# Editing a nanobody against Gll3226

The target is the Gll3226 protein from Actinomycetes, or possibly one domain of it.

Target sequence: MSERNKAAARTVFSVWNTGDLGRLDEIIAPDAVHHDPYDPHGGEGLAGLKKAIESSRRLYPDLDIRVEDQIAEGDRVATRWVAAMTRDGTLRSVAGITIDRFEAGKIVEAWRSMDMLGLVRAEGADRRRTDA

Starting nanobody: QVQLVESGGGLVQPGGSLRLSCAASGFTVGSSYMTWVRQAPGKGPEWIATIRKDRPPVYADSTKGRFTISRDNAKNTLYLQMTSLKPEDTALYYCARFAFDRHRGSVKEYRGPGTQVTVSS

Backbone model:
């Protein structure tokens, strides 16, 4: 159960990396709720998640998300991840955690929390320029 | 120690072709997140293309269909094949590696010094 749910959560990140949106149909409930403070489509279920993935991949065609760690308890999986992408010719990285809640083998609710500091400052430049 | 050294730049006429090379040491190109970026005089850097393990390459719209990223794992070398070159392609071209640091949960960039491409009649 928990290893199956961990694998399903990892597959979602694989879809962010590949754009193979059809794989989500078996993993995410159609009316699933995604709590993401940076995505206005989080209340639009599976269709909203597909829009978010498509938009992100258009904006950052080289987006790559790596799963760093996972823990599971009951019907929930927490995934710690890091994303890399090029923005304006420069490496950006974002670290985050997603908690997925499962029912009957499908994600029905998710919470994403992200450290946006990597997107607002260039790697290395923060040490020299942005103290406030 | 990670090193990246670009070569193959030069002066070329509009419509011409060049192949850039990025020789790598201290890591394996075939399993890495590798990127080409260019920077024209007086402009910010511009992402060109990325190749990653086990996925198709991706390209910026400005160069899609004209530029091809590839690698030779036996030589540990990244390539950028450029065709149908235009004066606006004049820039310093450099390769970069993005290395994920599992302990820090971060990504580090390694980049070469670049090779100059000048497209001029």
């Amino acid at each position: 159960m928990s290893e199956r749910n961990k694998a399903a959560a990892r597959t979602v990140f694989s879809v962010w990396n590949t754009g193979d949106l059809g794989r989500l149909d078996e993993i995410i409930a159609p009316d699933a709720v995604h709590h993401d403070p940076y995505d206005p489509h989080g209340g639009e279920g599976l269709a909203g998640l597909k829009k978010a993935i498509e938009s992100s991949r258009r904006l950052y065609p080289d987006l790559d998300i790596r799963v760093e760690d996972q823990i599971a308890e009951g019907d929930r999986v927490a995934t710690r991840w890091v994303a890399a992408m090029t923005r304006d010719g420069t490496l950006r990285s974002v670290a985050g955690i997603t908690i997925d809640r499962f029912e009957a083998g499908k994600i029905v609710e998710a919470w994403r929390s992200m450290d946006m500091l990597g997107l607002v400052r260039a790697e290395g430049a923060d040490r020299r320029r942005t103290d406030a | 120690q990670v090193q990246l050294v670009e070569s193959g730049g030069g002066l070329v006429q509009p419509g011409g072709s060049l192949r850039l090379s990025c020789a790598a040491s201290g890591f394996t190109v075939g399993s890495s997140y590798m990127t080409w970026v260019r920077q024209a005089p007086g402009k910010g850097p511009e992402w060109i293309a990325t190749i990653r393990k086990d996925r198709p390459p991706v390209y910026a719209d400005s160069t899609k269909g004209r530029f091809t990223i590839s690698r030779d794992n036996a030589k540990n070398t990244l390539y950028l094949q450029m065709t149908s070159l235009k004066p606006e392609d004049t820039a310093l071209y450099y390769c970069a590696r993005f290395a994920f640091d599992r302990h820090r949960g971060s990504v580090k960039e390694y980049r070469g010094p670049g090779t100059q491409v000048t497209v001029s009649s």

The site spans strands carrying target D64, R66, E68, R80, V82, A84, T86, L91 and S93, loops around D62 and G89, and helical N17 and T18. Numbering is sequential along each chain, not by an antibody scheme. All structures and binding outcomes here are computed, not measured.

Each mutant is made from and compared with the current lead, initially the starting nanobody.

## 1. R to A at position 52

Is this CDR2 edit likely to harm binding?

Prediction: Yes, likely harmful. Binder R52 rests against target D62 and D64 and hydrogen-bonds to the L63 backbone. The mutant has no reliable pose, but alanine is presumably too short to replace these contacts.

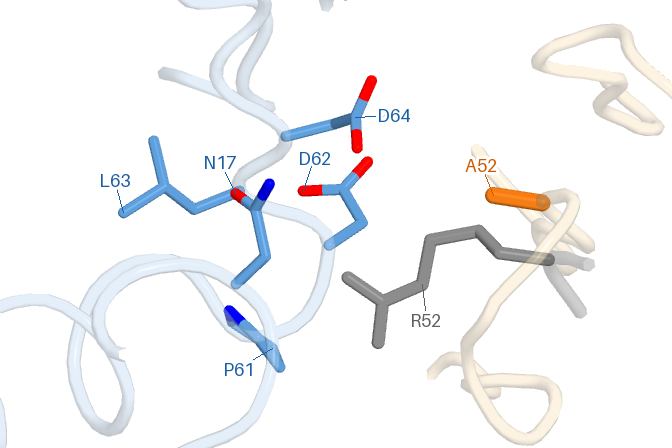
R to A at position 52, with the old side chain gray, the new one orange, and target residues including D62, L63 and D64 blue. The close-ups each come from a single predicted structure, whose polar contacts are dashed; only those that persist from model to model count as bonds in the text.

## 2. Y to R at position 33

Is complex formation favoured or disfavoured by this CDR1 edit?

Prediction: Neither; formation is about the same. Binder Y33 hydrogen-bonds to target D62 and lies against D64. Arginine keeps the bond to the D62 backbone, forms a salt bridge with its side chain and bonds to target T86. Losing the D64 contact, and that of binder V107 with target A84, may offset these gains. Y33 stays.

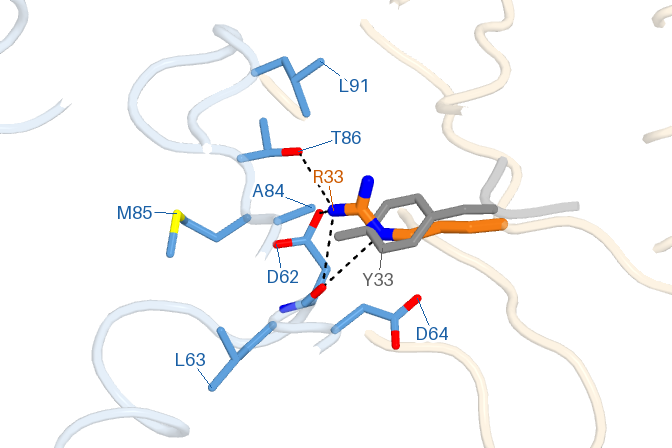
Y to R at position 33, beside target D62, D64 and T86.

## 3. R to L at position 52

Does leucine here reduce binding to the target?

Prediction: Yes, it reduces it. No dependable pose emerges. Leucine offers more bulk than alanine, but its side chain cannot bond to the target L63 backbone and probably suits acidic D62 and D64 less well than arginine does.

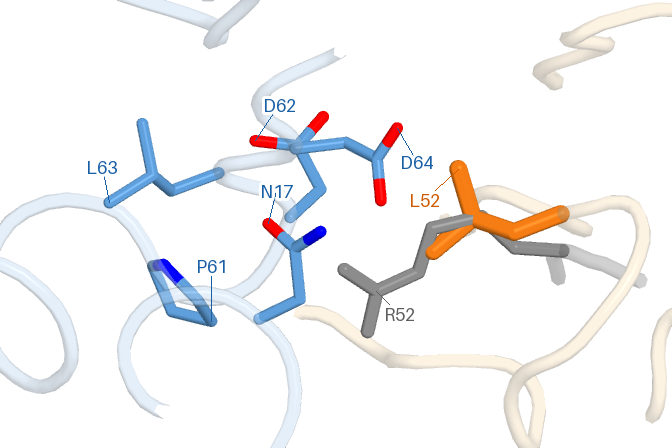
R to L at position 52, beside target D62, L63 and D64.

## 4. F to D at position 100

Quick check on this CDR3 edit: gain, loss, or wash?

Prediction: Loss. Binder F100 lies across target D64, R66, V82 and A84. The mutant cannot be placed with confidence, but aspartate plausibly removes a broad nonpolar contact while bringing negative charge near D64.

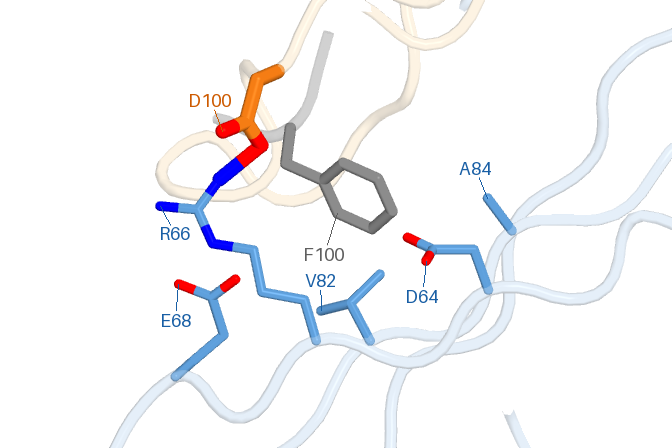
F to D at position 100, with target D64, R66, V82 and A84.

## 5. G to S at position 105

Is serine at this CDR3 position likely to harm binding?

Prediction: No, likely beneficial. Binder G105 only grazes target R80, V82 and A95. Serine hydrogen-bonds to R80, and binder R52 gains a bond to the target D62 backbone. A small hydroxyl group seems well suited to meeting R80 without crowding. This mutant becomes the current lead.

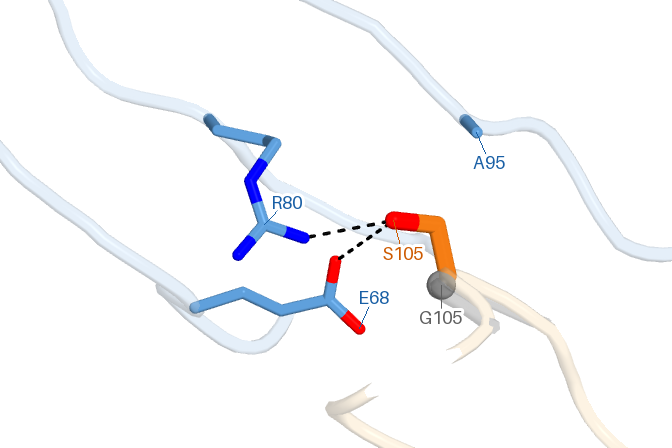
G to S at position 105, near target E68, R80 and A95.

## 6. T to R at position 50

Does this CDR2 edit favour or disfavour complex formation?

Prediction: Strongly disfavoured. Binder T50 sits against target D62, and the mutant yields no trustworthy pose. Although arginine complements the charge of D62, it may not fit where binder Y33, W47 and R52 already gather.

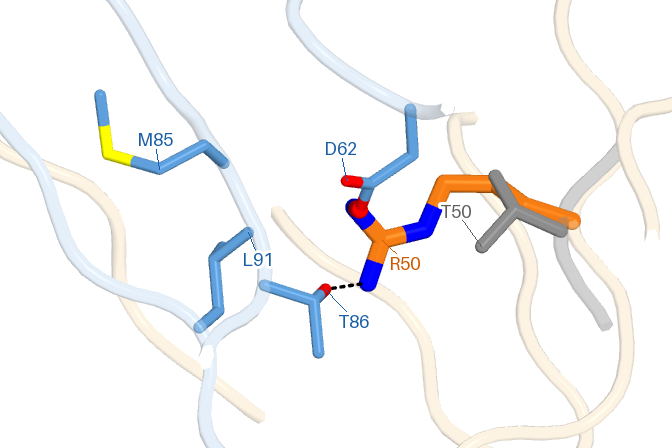
T to R at position 50, near target D62, T86 and L91.

## 7. S to N at position 105

Does asparagine here reduce binding?

Prediction: Yes, it reduces it. Like serine, asparagine bonds to target R80, and the binder V107 backbone gains a bond to target S93. However, binder F100 loses contact with target D64 and A84, and binder R102 loses its bond to the target E68 backbone. The larger side chain may displace the rest of CDR3.

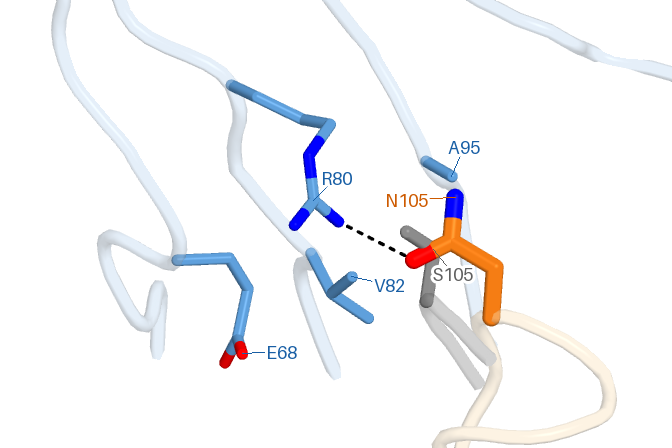
S to N at position 105, with target E68, R80 and V82.

## 8. R to H at position 52

Histidine here: gain, loss, or wash?

Prediction: A large loss. Histidine keeps arginine's contacts with target D62 and D64 but not its bond to the L63 backbone. Binder Y33 and T50 gain contacts, while F100 and R102 lose some, and binder R55 comes near the like-charged target R57. All three replacements at position 52 suggest that arginine's reach and charge matter.

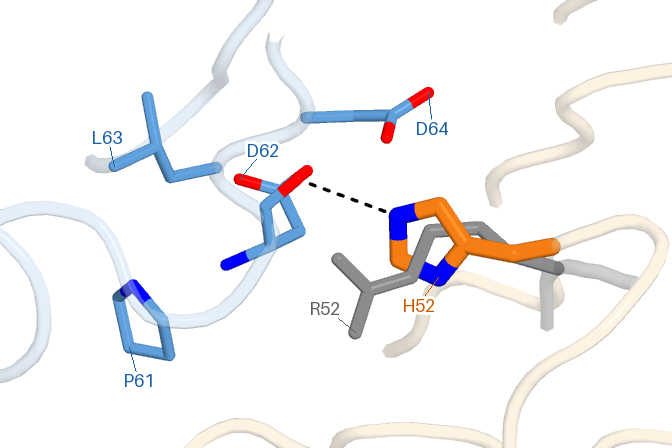
R to H at position 52, beside target D62, L63 and D64.

## 9. F to P at position 100

Is proline here likely to harm binding?

Prediction: Yes, likely very harmful. There is no reliable pose to inspect. Like aspartate, proline removes the ring covering target V82 and A84, and it may also bend the CDR3 backbone unfavourably.

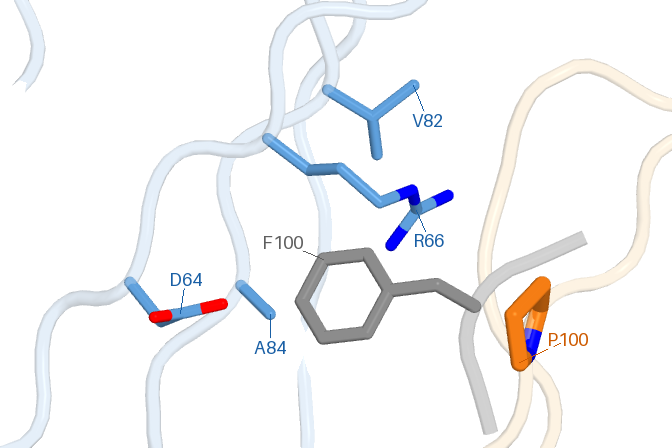
F to P at position 100, with target D64, R66, V82 and A84.

## 10. F to E at position 98

Is complex formation favoured or disfavoured by this CDR3 edit?

Prediction: Strongly disfavoured. Binder F98 leans on target L91. The mutant's placement is uncertain, but burying a carboxylate against leucine would probably be costly.

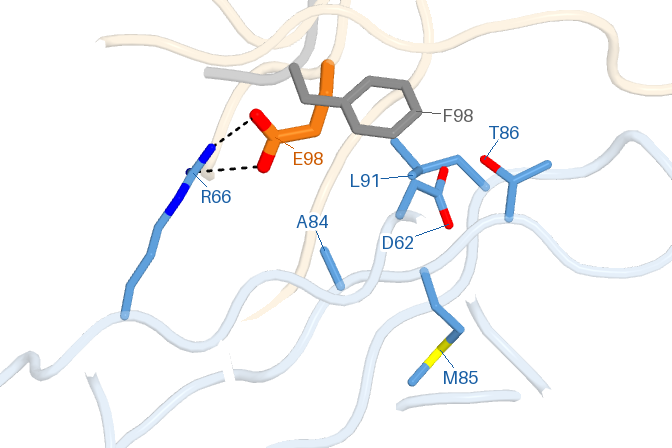
F to E at position 98, near target A84, T86 and L91.

## 11. F to A at position 98

Does alanine at the same position reduce binding?

Prediction: No, it increases it. Alanine still touches target L91. Binder Y33 now meets target A84, binder T50 hydrogen-bonds to target D62, and binder R55 bonds to the target L63 backbone. A smaller nonpolar residue may let its neighbours settle closer. This mutant becomes the current lead, carrying A98 and S105.

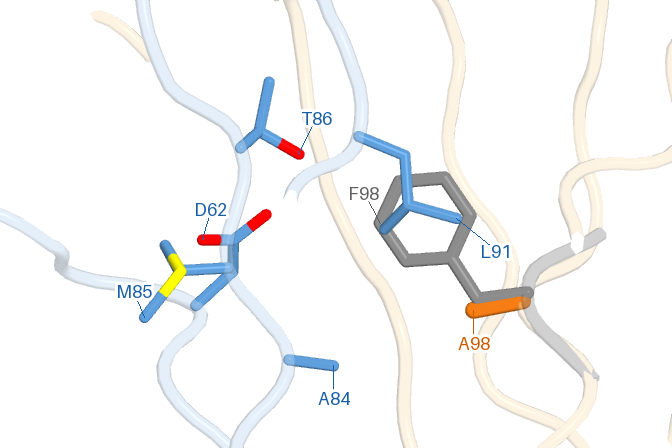
F to A at position 98, near target D62, A84 and L91.

## 12. R to K at position 102

Quick check on this CDR3 edit: gain, loss, or wash?

Prediction: Wash. Binder R102 makes a salt bridge with target E68 and bonds to its backbone, but sits near positively charged target R80. Lysine gives up those bonds yet still touches E68, and its backbone bonds to R80. The changes appear to cancel, and R102 stays.

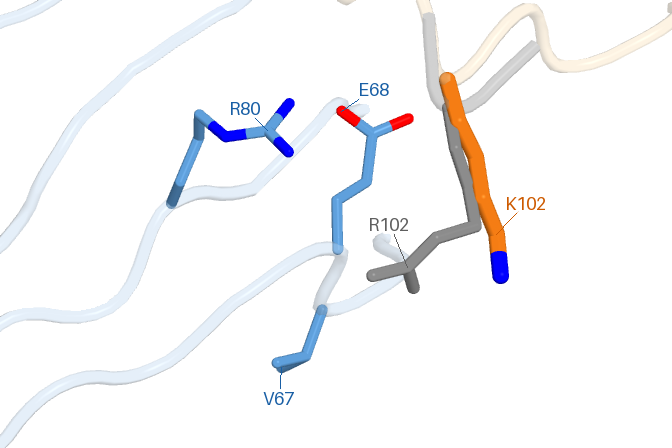
R to K at position 102, with target V67, E68 and R80.

## 13. S to D at position 106

Is this CDR3 edit likely to harm binding?

Prediction: No, likely neutral. Both residues merely brush target V82 and S93, so the added charge probably remains in water. The current lead keeps S106.

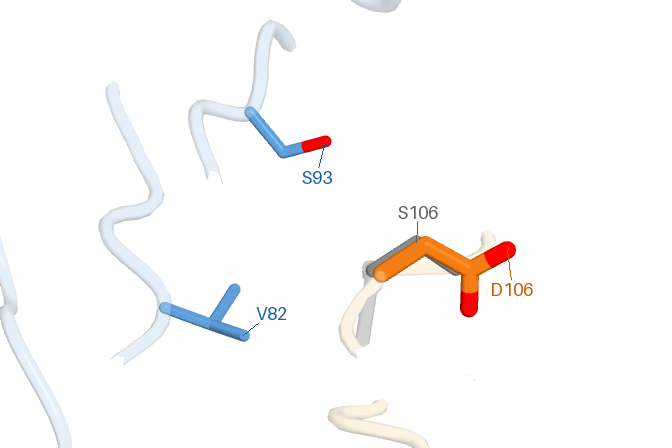
S to D at position 106, near target V82 and S93.

## 14. A to M at position 98

Does methionine here favour or disfavour complex formation?

Prediction: Strongly disfavoured. Methionine reaches target A84 as well as L91, but the contacts that binder Y33, T50 and R55 gain with alanine disappear. As with phenylalanine, bulk here seems to hold the neighbours away from the target.

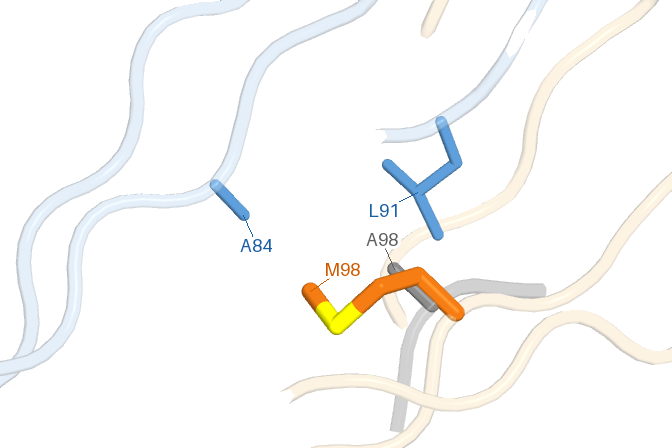
A to M at position 98, beside target A84 and L91.

## 15. T to H at position 35

Does this CDR1 edit reduce binding?

Prediction: Yes, it reduces it sharply. Binder T35 lightly touches target D62 and T86, while histidine skims T86 and L91. Binder Y33 loses its packing against target D62 and A84, and binder T50 loses its bond to D62. Even a position with little direct contact may lack room for a ring.

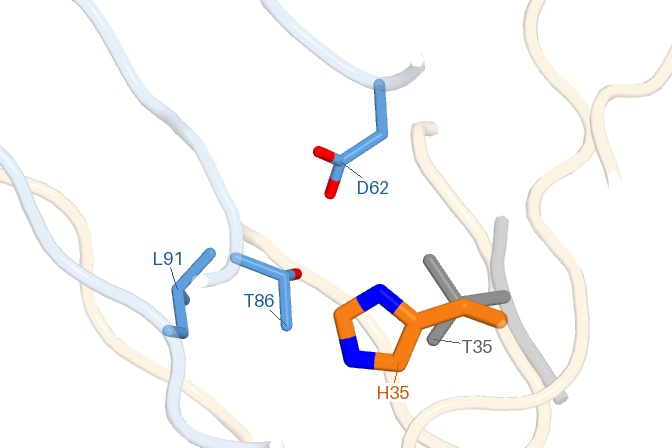
T to H at position 35, near target D62, T86 and L91.

## 16. R to L at position 55

Leucine at this CDR2 position: gain, loss, or wash?

Prediction: Gain. Binder R55 forms a salt bridge with target D64 and bonds to the N17 and L63 backbones. Leucine instead nestles against target N17 and T18, and binder R52 loses its bond to the target D62 backbone. Packing against the helix may be worth more than polar bonds that compete with water, though the contacts alone do not settle this. L55 joins A98 and S105 in the current lead.

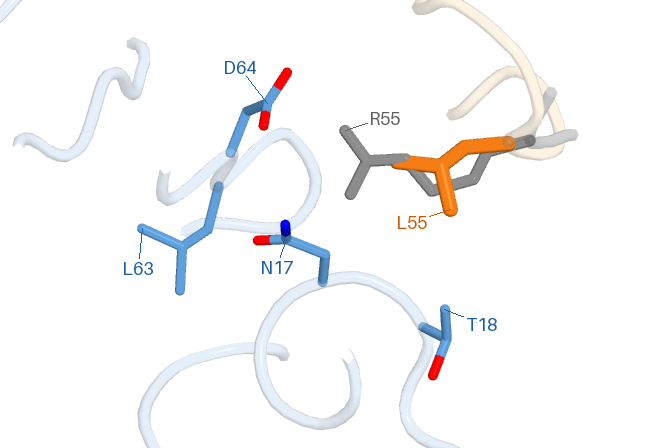
R to L at position 55, with target N17, T18, L63 and D64.

## 17. V to P at position 107

Is this CDR3 edit likely to harm binding?

Prediction: Yes, likely very harmful. Binder V107 fits against target A84, L91 and S93, whereas proline meets V82 and S93 in a shifted pose. Binder Y33 gains contacts with target M85 and T86 but loses its bond to the D62 backbone. Binder L55 leaves target T18, and binder F100 leaves target D64. Valine probably helps keep the whole interface aligned.

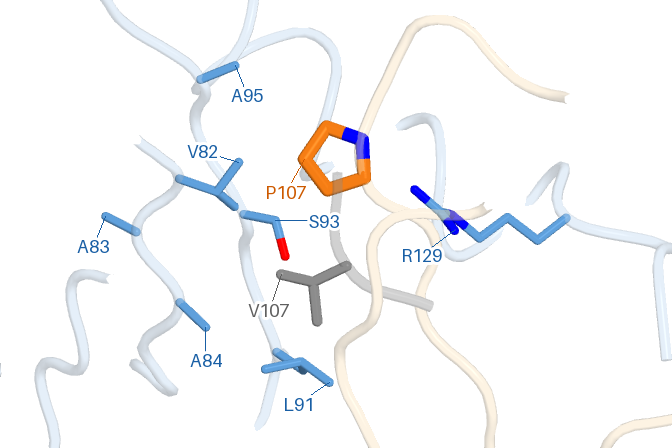
V to P at position 107, with target V82, A84, L91 and S93.

## 18. R to K at position 102

With binder L55 present, is complex formation favoured or disfavoured by this edit?

Prediction: Neither; formation is essentially unaffected. Lysine stays against target E68, without the hydrogen bonds that binder R102 makes to target E68 and R80. Those bonds apparently add little, and the current lead is unchanged.

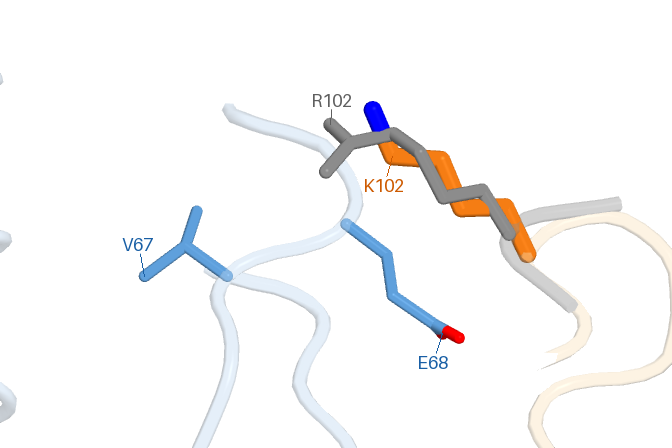
R to K at position 102, beside target V67 and E68.

## What this target wants from a binder

The best design carries F to A at position 98, G to S at position 105 and R to L at position 55. It is predicted to bind far better than the starting nanobody, with a confidently modelled interface.

Final sequence: QVQLVESGGGLVQPGGSLRLSCAASGFTVGSSYMTWVRQAPGKGPEWIATIRKDLPPVYADSTKGRFTISRDNAKNTLYLQMTSLKPEDTALYYCARAAFDRHRSSVKEYRGPGTQVTVSS

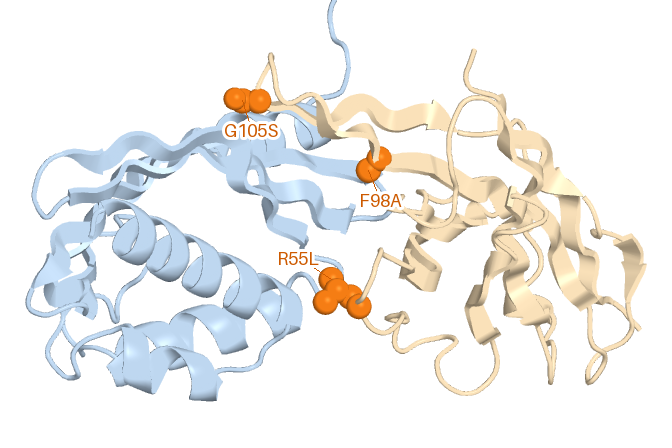
The final complex, with the target pale blue, the binder pale orange, and the edited side chains L55, A98 and S105 as orange spheres.

The predictions favour a binder that surrounds target D62 with Y33, W47, T50, R52 and V58. Arginine is preferred at position 52, where it reaches the target L63 backbone, and is tolerated at 33. Over the target's nonpolar V82, A84 and L91, the predictions favour an aromatic F100, a compact V107 and a small A98. At the edges, they favour leucine at 55 against target N17 and T18, and a small hydrogen-bonding serine at 105 facing target R80. Binder position 102 accepts lysine, and 106 accepts aspartate.

They disfavour extra bulk at binder positions 35, 50 and 98, asparagine in place of serine at 105, acidic residues at 98 and 100, and proline at 100 and 107. Above all, they favour side chains that fit while leaving their neighbours' contacts intact.